Mutating a minibinder against a bacterial CarD C-terminal domain-containing protein

The target is a bacterial CarD C-terminal domain-containing protein.

Target sequence: MNLKVGDFVSGNGISIGEFLGIQELGIQGTDHFMKIKDSHKQAIHYLPVSSESNFRKLPSRSTITRNLGILKDEKAIDIGEIEGSRYNYFKAKLEKNEFKSEIEVFHDLQVLKRDKEATLGEKKLLNGLKEKLVYELGHILAKDSKEVEGMLELQ

Starting binder: MSITVKDDPEFRKLLKEYAKVSEEGGEDSEEAEKLMEKLLEKLKEQLEHENYRDRDVLREFVKKLAEEYRKEQ

All structures and binding outcomes here are computational estimates, and none has been measured.

The first step, p.Arg53Pro, changes a binder loop residue that has no lasting contact with the target. The variant is predicted to bind about as well as the starting design, which remains the incumbent. Pro53 also makes no contact, and a new hydrogen bond from binder Glu68 to target Gln23 brings no evident benefit.

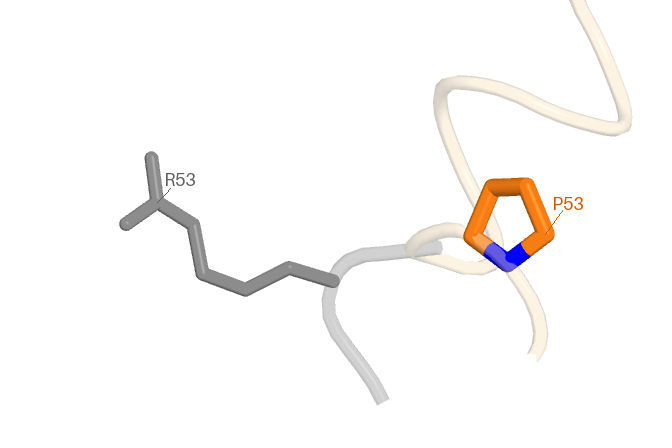
Close-up of p.Arg53Pro, old binder overlaid on the new pose, with the old side chain gray and the new orange; target residues, blue in these views, are too distant to appear. The close-ups each come from a single predicted structure, whose polar contacts are dashed; the text goes by what most predictions agree on, which may be fewer bonds.

Next come p.Ile3Tyr, p.Asp7Asn and p.Phe61Glu. Binder Ile3, in the strand, and Asp7, just beyond it, form backbone hydrogen bonds with target Tyr46 and Gln42 respectively, while Phe61 in helix 3 rests against target Leu25 and Tyr46. This form is predicted to grip far less tightly and cannot be placed reliably on the target. A charge against that hydrophobic patch is plausibly costly, though the mutations cannot be separated.

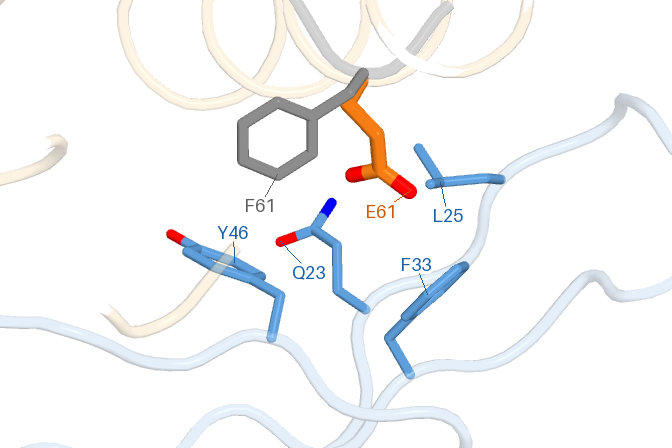
p.Phe61Glu, overlaid on the earlier pose, with target Gln23, Leu25, Phe33 and Tyr46.

The third step combines p.Thr4Gln, p.Lys64Glu and p.Glu68Phe. Binder Thr4 lies against target His45 and hydrogen-bonds to it; in helix 3, Lys64 leans on target Leu25 and Glu68 grazes target Gln23. Together they shift predicted binding very unfavorably, leaving no dependable pose. Glutamine may be too long to reproduce threonine's bond, but the other mutations could equally be responsible.

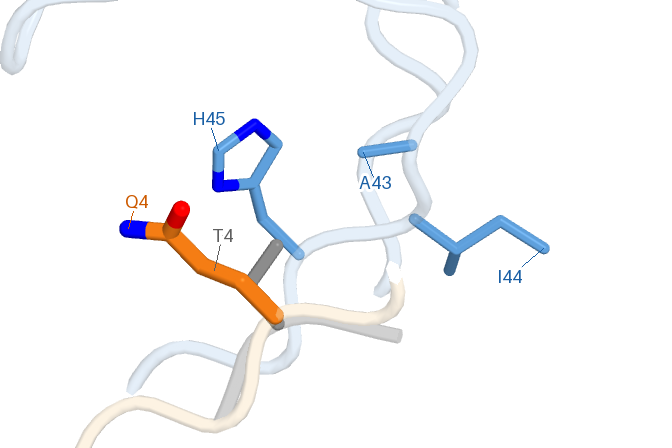
p.Thr4Gln beside target Ala43, Ile44 and His45.

With p.Val57Leu, a helix 3 residue that touches target Gln28 grows slightly. The variant is predicted to be about as effective a binder, and the incumbent stays. Leu57 keeps no persistent contact, which suggests that touching Gln28 contributes little.

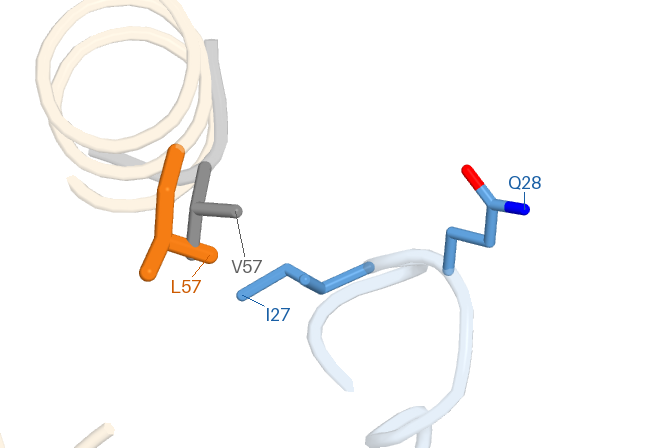
p.Val57Leu near target Ile27 and Gln28.

The next step makes p.Ile3Thr, p.Lys6Phe and p.Lys64Ile. Binder Ile3 pairs with the backbone of target Tyr46, Lys6 in the same strand brushes target Gln42 and Ala43, and Lys64 meets target Leu25. The modelled grip is far looser, with no trustworthy pose. Changing the strand's side chains may upset its pairing, although no single mutation can be blamed.

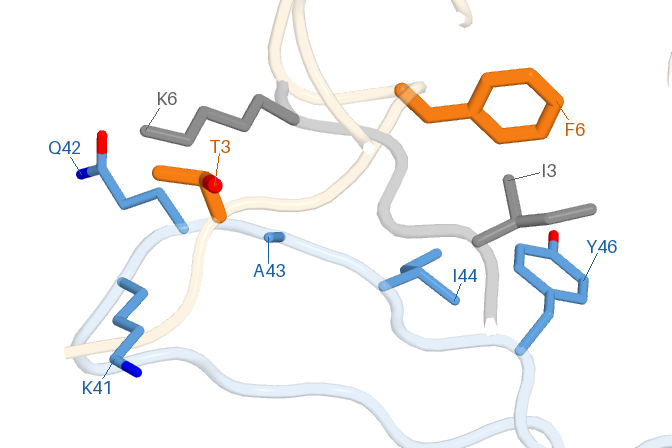
p.Ile3Thr and p.Lys6Phe, overlaid on the earlier pose, with target Lys41, Gln42, Ala43, Ile44 and Tyr46.

Now p.Thr4Ala, p.Val5Ile and p.Val57His arrive together. Binder Thr4 bonds to target His45, Val5 pairs with the backbone of target Ile44 and touches target Tyr46, and Val57 meets target Gln28. Computed binding shifts sharply for the worse, and the binder's position becomes uncertain. Alanine lacks the hydroxyl to bond with His45. Both replacements of Thr4 accompany large losses, which implicates it without proving the case.

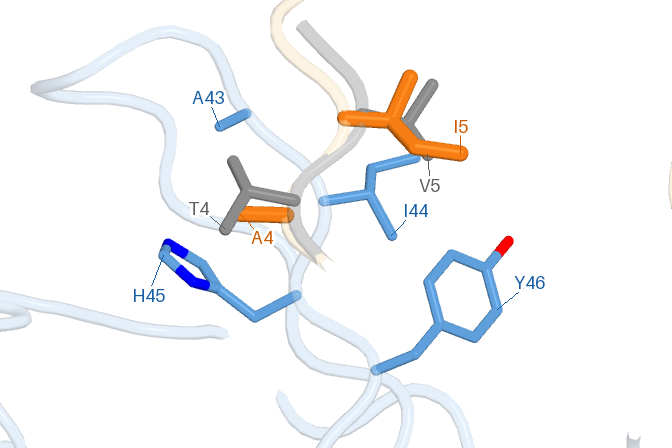
p.Val5Ile and p.Thr4Ala beside target Ala43, Ile44, His45 and Tyr46.

The mutation p.Ser2Met alters the loop just before the binder's strand, where serine touches target Leu47. The variant is a stronger predicted binder and becomes the incumbent. Met2 reaches target Ile14 and His45 as well as Leu47, and binder Met1 now settles against target Phe33. The long, flexible, nonpolar side chain probably covers hydrophobic surface that serine leaves exposed.

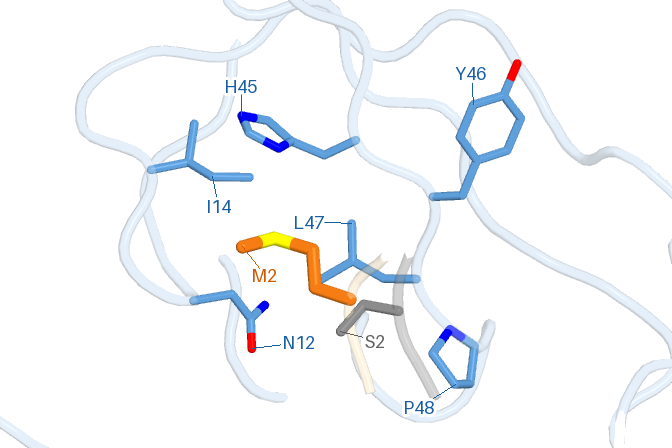
p.Ser2Met among target Asn12, Ile14, His45, Tyr46, Leu47 and Pro48.

In this incumbent, binder Phe61 contacts target Leu25, Ile27 and Tyr46, and p.Phe61Gln replaces its ring with an amide. This form is expected to grip far less tightly, and no reliable pose emerges. Because the mutation stands alone, it supports the suspicion raised by the glutamate variant: this patch seems to need a large hydrophobic partner.

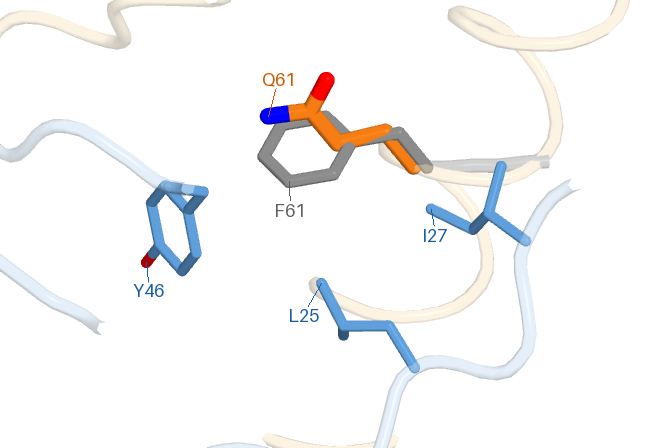
p.Phe61Gln, overlaid on the earlier pose, with target Leu25, Ile27 and Tyr46.

The following step joins p.Val5Ile, p.Val57Ile and p.Lys64Ser. Binder Val5 engages target Ile44 and Tyr46, Val57 now touches target Ile27 and Gln28, and Lys64 lies on target Leu25. The set shifts predicted binding unfavorably. Ile5 and Ser64 keep their predecessors' partners, while Ile57 retains only Ile27. Losing Gln28 was harmless earlier, so the contacts do not explain the decline.

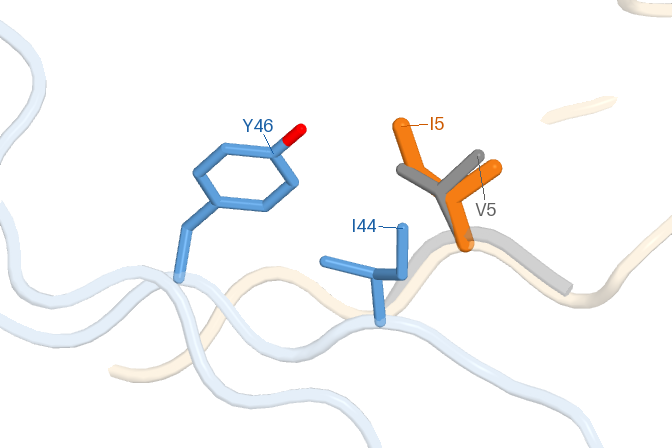
p.Val5Ile beside target Ile44 and Tyr46.

Then p.Ile3Lys puts a charge on a binder strand residue whose link to target Tyr46 is through the backbone. The variant is a far weaker binder in the prediction and has no settled pose. Lysine can make the same backbone bond, so the side chain apparently matters too. Isoleucine, hydrophobic and beta-branched, may hold the strand in the shape needed for pairing.

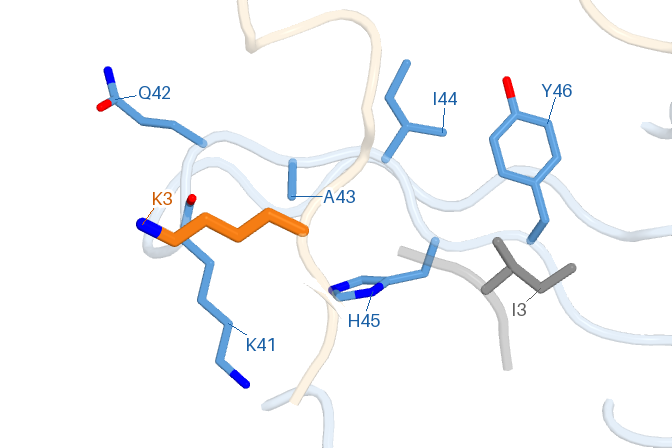
p.Ile3Lys, overlaid on the earlier pose, with target Lys41 through Tyr46.

Another step brings p.Glu48Tyr, p.Val57Met and p.Leu65Met. Binder Glu48 sits in a loop without regular target contact; in helix 3, Val57 touches target Ile27 and Gln28, and Leu65 touches target Tyr46. This form is predicted to grip about as tightly, so the incumbent stands. Tyr48 stays clear, Met57 keeps both partners, and Met65 only skims Tyr46. Long nonpolar side chains seem acceptable at these helix positions.

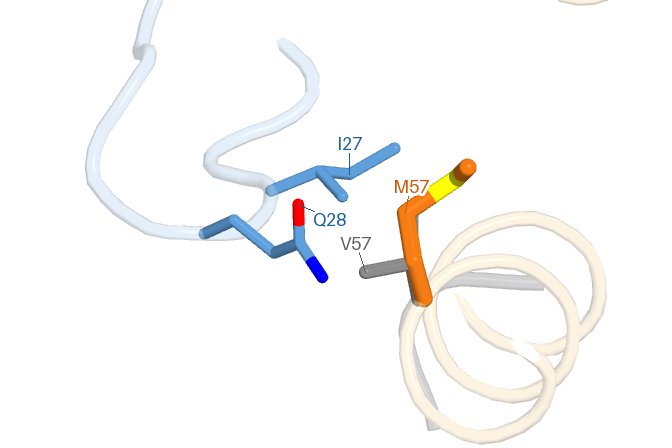
p.Val57Met near target Ile27 and Gln28.

The mutation p.Lys64Arg keeps the positive charge where the binder's helix meets target Leu25. It leaves computed binding about where it was and is not carried forward. Arg64 still lies against Leu25 and adds a hydrogen bond to its backbone, while binder Met1 picks up target Pro48. An exposed hydrogen bond may gain little because it merely replaces one with water.

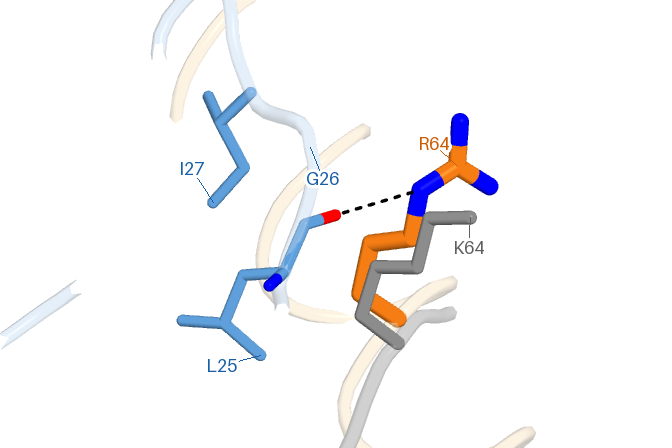
p.Lys64Arg beside target Leu25, Gly26 and Ile27.

Now p.Ile3Tyr is tried alone, again at the residue paired with target Tyr46. The variant is a weaker predicted binder. Tyr3 keeps the backbone bond, touches target Ile27 and Phe33, and hydrogen-bonds to target Gln28; binder Lys64 also reaches Ile27. However, binder Met1 loses target Phe33, Met2 loses target Ile14, and Val5 loses target Tyr46. The ring seems to win its contacts by unseating its neighbors, consistent with isoleucine keeping the strand well positioned.

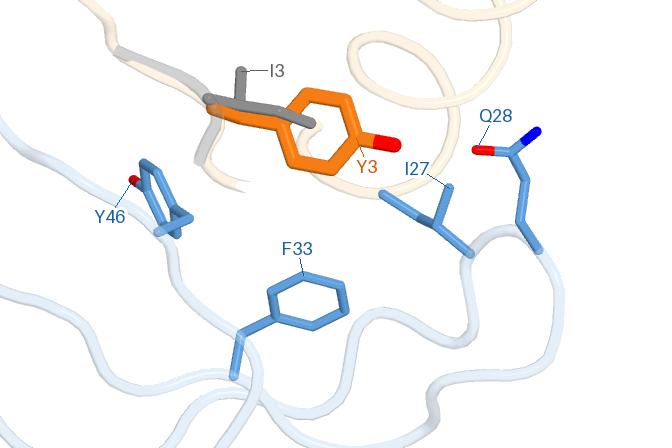
p.Ile3Tyr with target Ile27, Gln28, Phe33 and Tyr46.

Further along the strand, p.Val5Phe enlarges the binder residue that pairs with target Ile44 and rests on target Tyr46. The modelled grip is far less tight. Phe5 preserves the backbone bond, but lies against Ile44 instead of Tyr46. The ring is probably too bulky for the space beside Tyr46, which valine and isoleucine both reach.

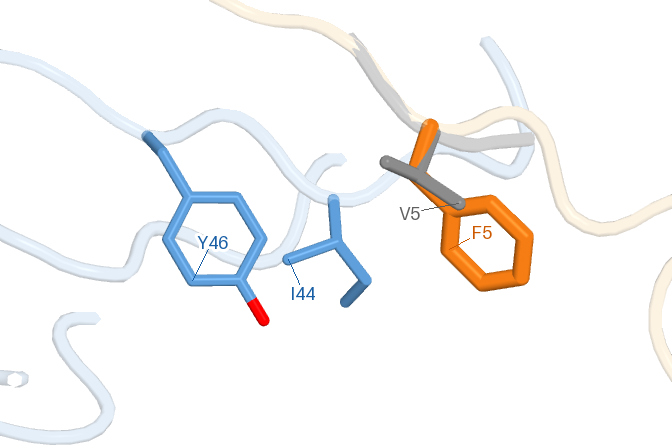
p.Val5Phe beside target Ile44 and Tyr46.

The next combination is p.Glu48Leu, p.Val57Leu and p.Leu65Val. Binder Glu48 has no stable target partner, Val57 meets target Ile27 and Gln28, and Leu65 meets target Tyr46. Predicted binding shifts unfavorably. Leu48 makes no contact and Leu57 keeps both partners, but Val65 leaves Tyr46 and only grazes target Leu25. Valine may be too short where methionine sufficed, though this step does not isolate it.

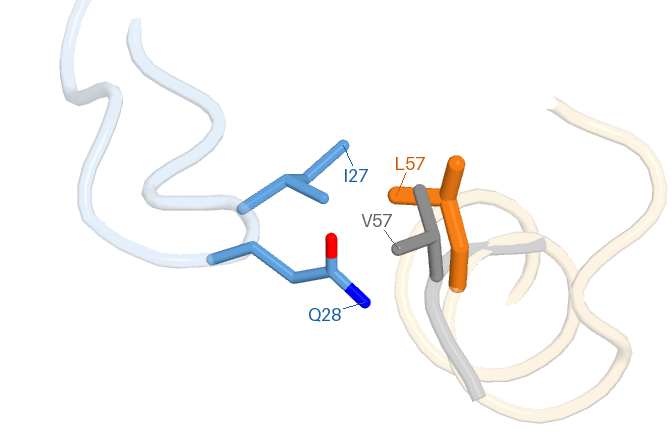
p.Val57Leu with target Ile27 and Gln28.

Then come p.Lys6Pro, p.Asp7Glu and p.Glu68Ala. Binder Lys6 rests on target Ala43, Asp7 touches target Gln42 and bonds to its backbone, and Glu68 brushes target Gln23 and Glu24. The variant is predicted to be a stronger binder and becomes the incumbent. Glu7 keeps the backbone bond, contacts target Lys37, Gln42, Ala43 and Ile44, and forms a salt bridge with Lys37. Pro6 only lightly meets Gln42 and Ala43, as Ala68 does Gln23. Glutamate's extra reach is a plausible cause, but the credit belongs to the set.

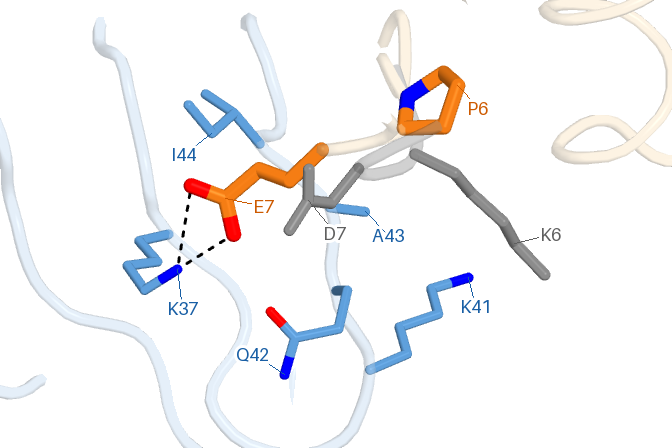
p.Asp7Glu and p.Lys6Pro with target Lys37, Lys41, Gln42, Ala43 and Ile44.

The best design overall carries p.Ser2Met, p.Lys6Pro, p.Asp7Glu and p.Glu68Ala. It is predicted to bind far better than the start, with a confidently modelled interface.

Final binder: MMITVPEDPEFRKLLKEYAKVSEEGGEDSEEAEKLMEKLLEKLKEQLEHENYRDRDVLREFVKKLAEAYRKEQ

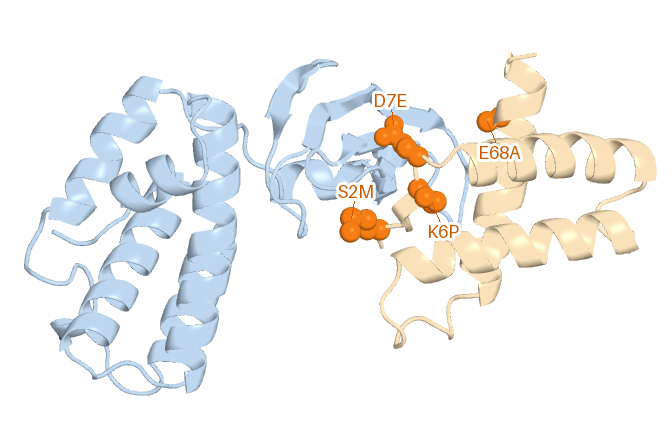
The whole final complex, with the target pale blue, the binder pale orange and side chains that differ from the start as orange spheres.

The predictions favor a binder strand whose backbone pairs with target Gln42, Ile44 and Tyr46. Along it they favor compact, branched side chains: Ile3, Val5 against target Tyr46, and probably Thr4, bonded to target His45. At one end, a long nonpolar residue such as binder Met2 covers target Ile14 and Leu47, with Met1 on target Phe33. At the other, binder Glu7 reaches target Lys37, although it was tested only alongside Pro6 and Ala68.

From helix 3, the predictions favor a large hydrophobic residue, Phe61, over target Leu25, Ile27 and Tyr46, apparently supported by leucine or methionine at binder position 65. Lysine and arginine serve equally at binder position 64, and positions 53 and 57 allow some variation. The things to avoid are a polar residue at binder position 61, lysine at 3, and aromatic rings at 3 or 5. New contacts are a poor bargain when they displace those that seat the strand.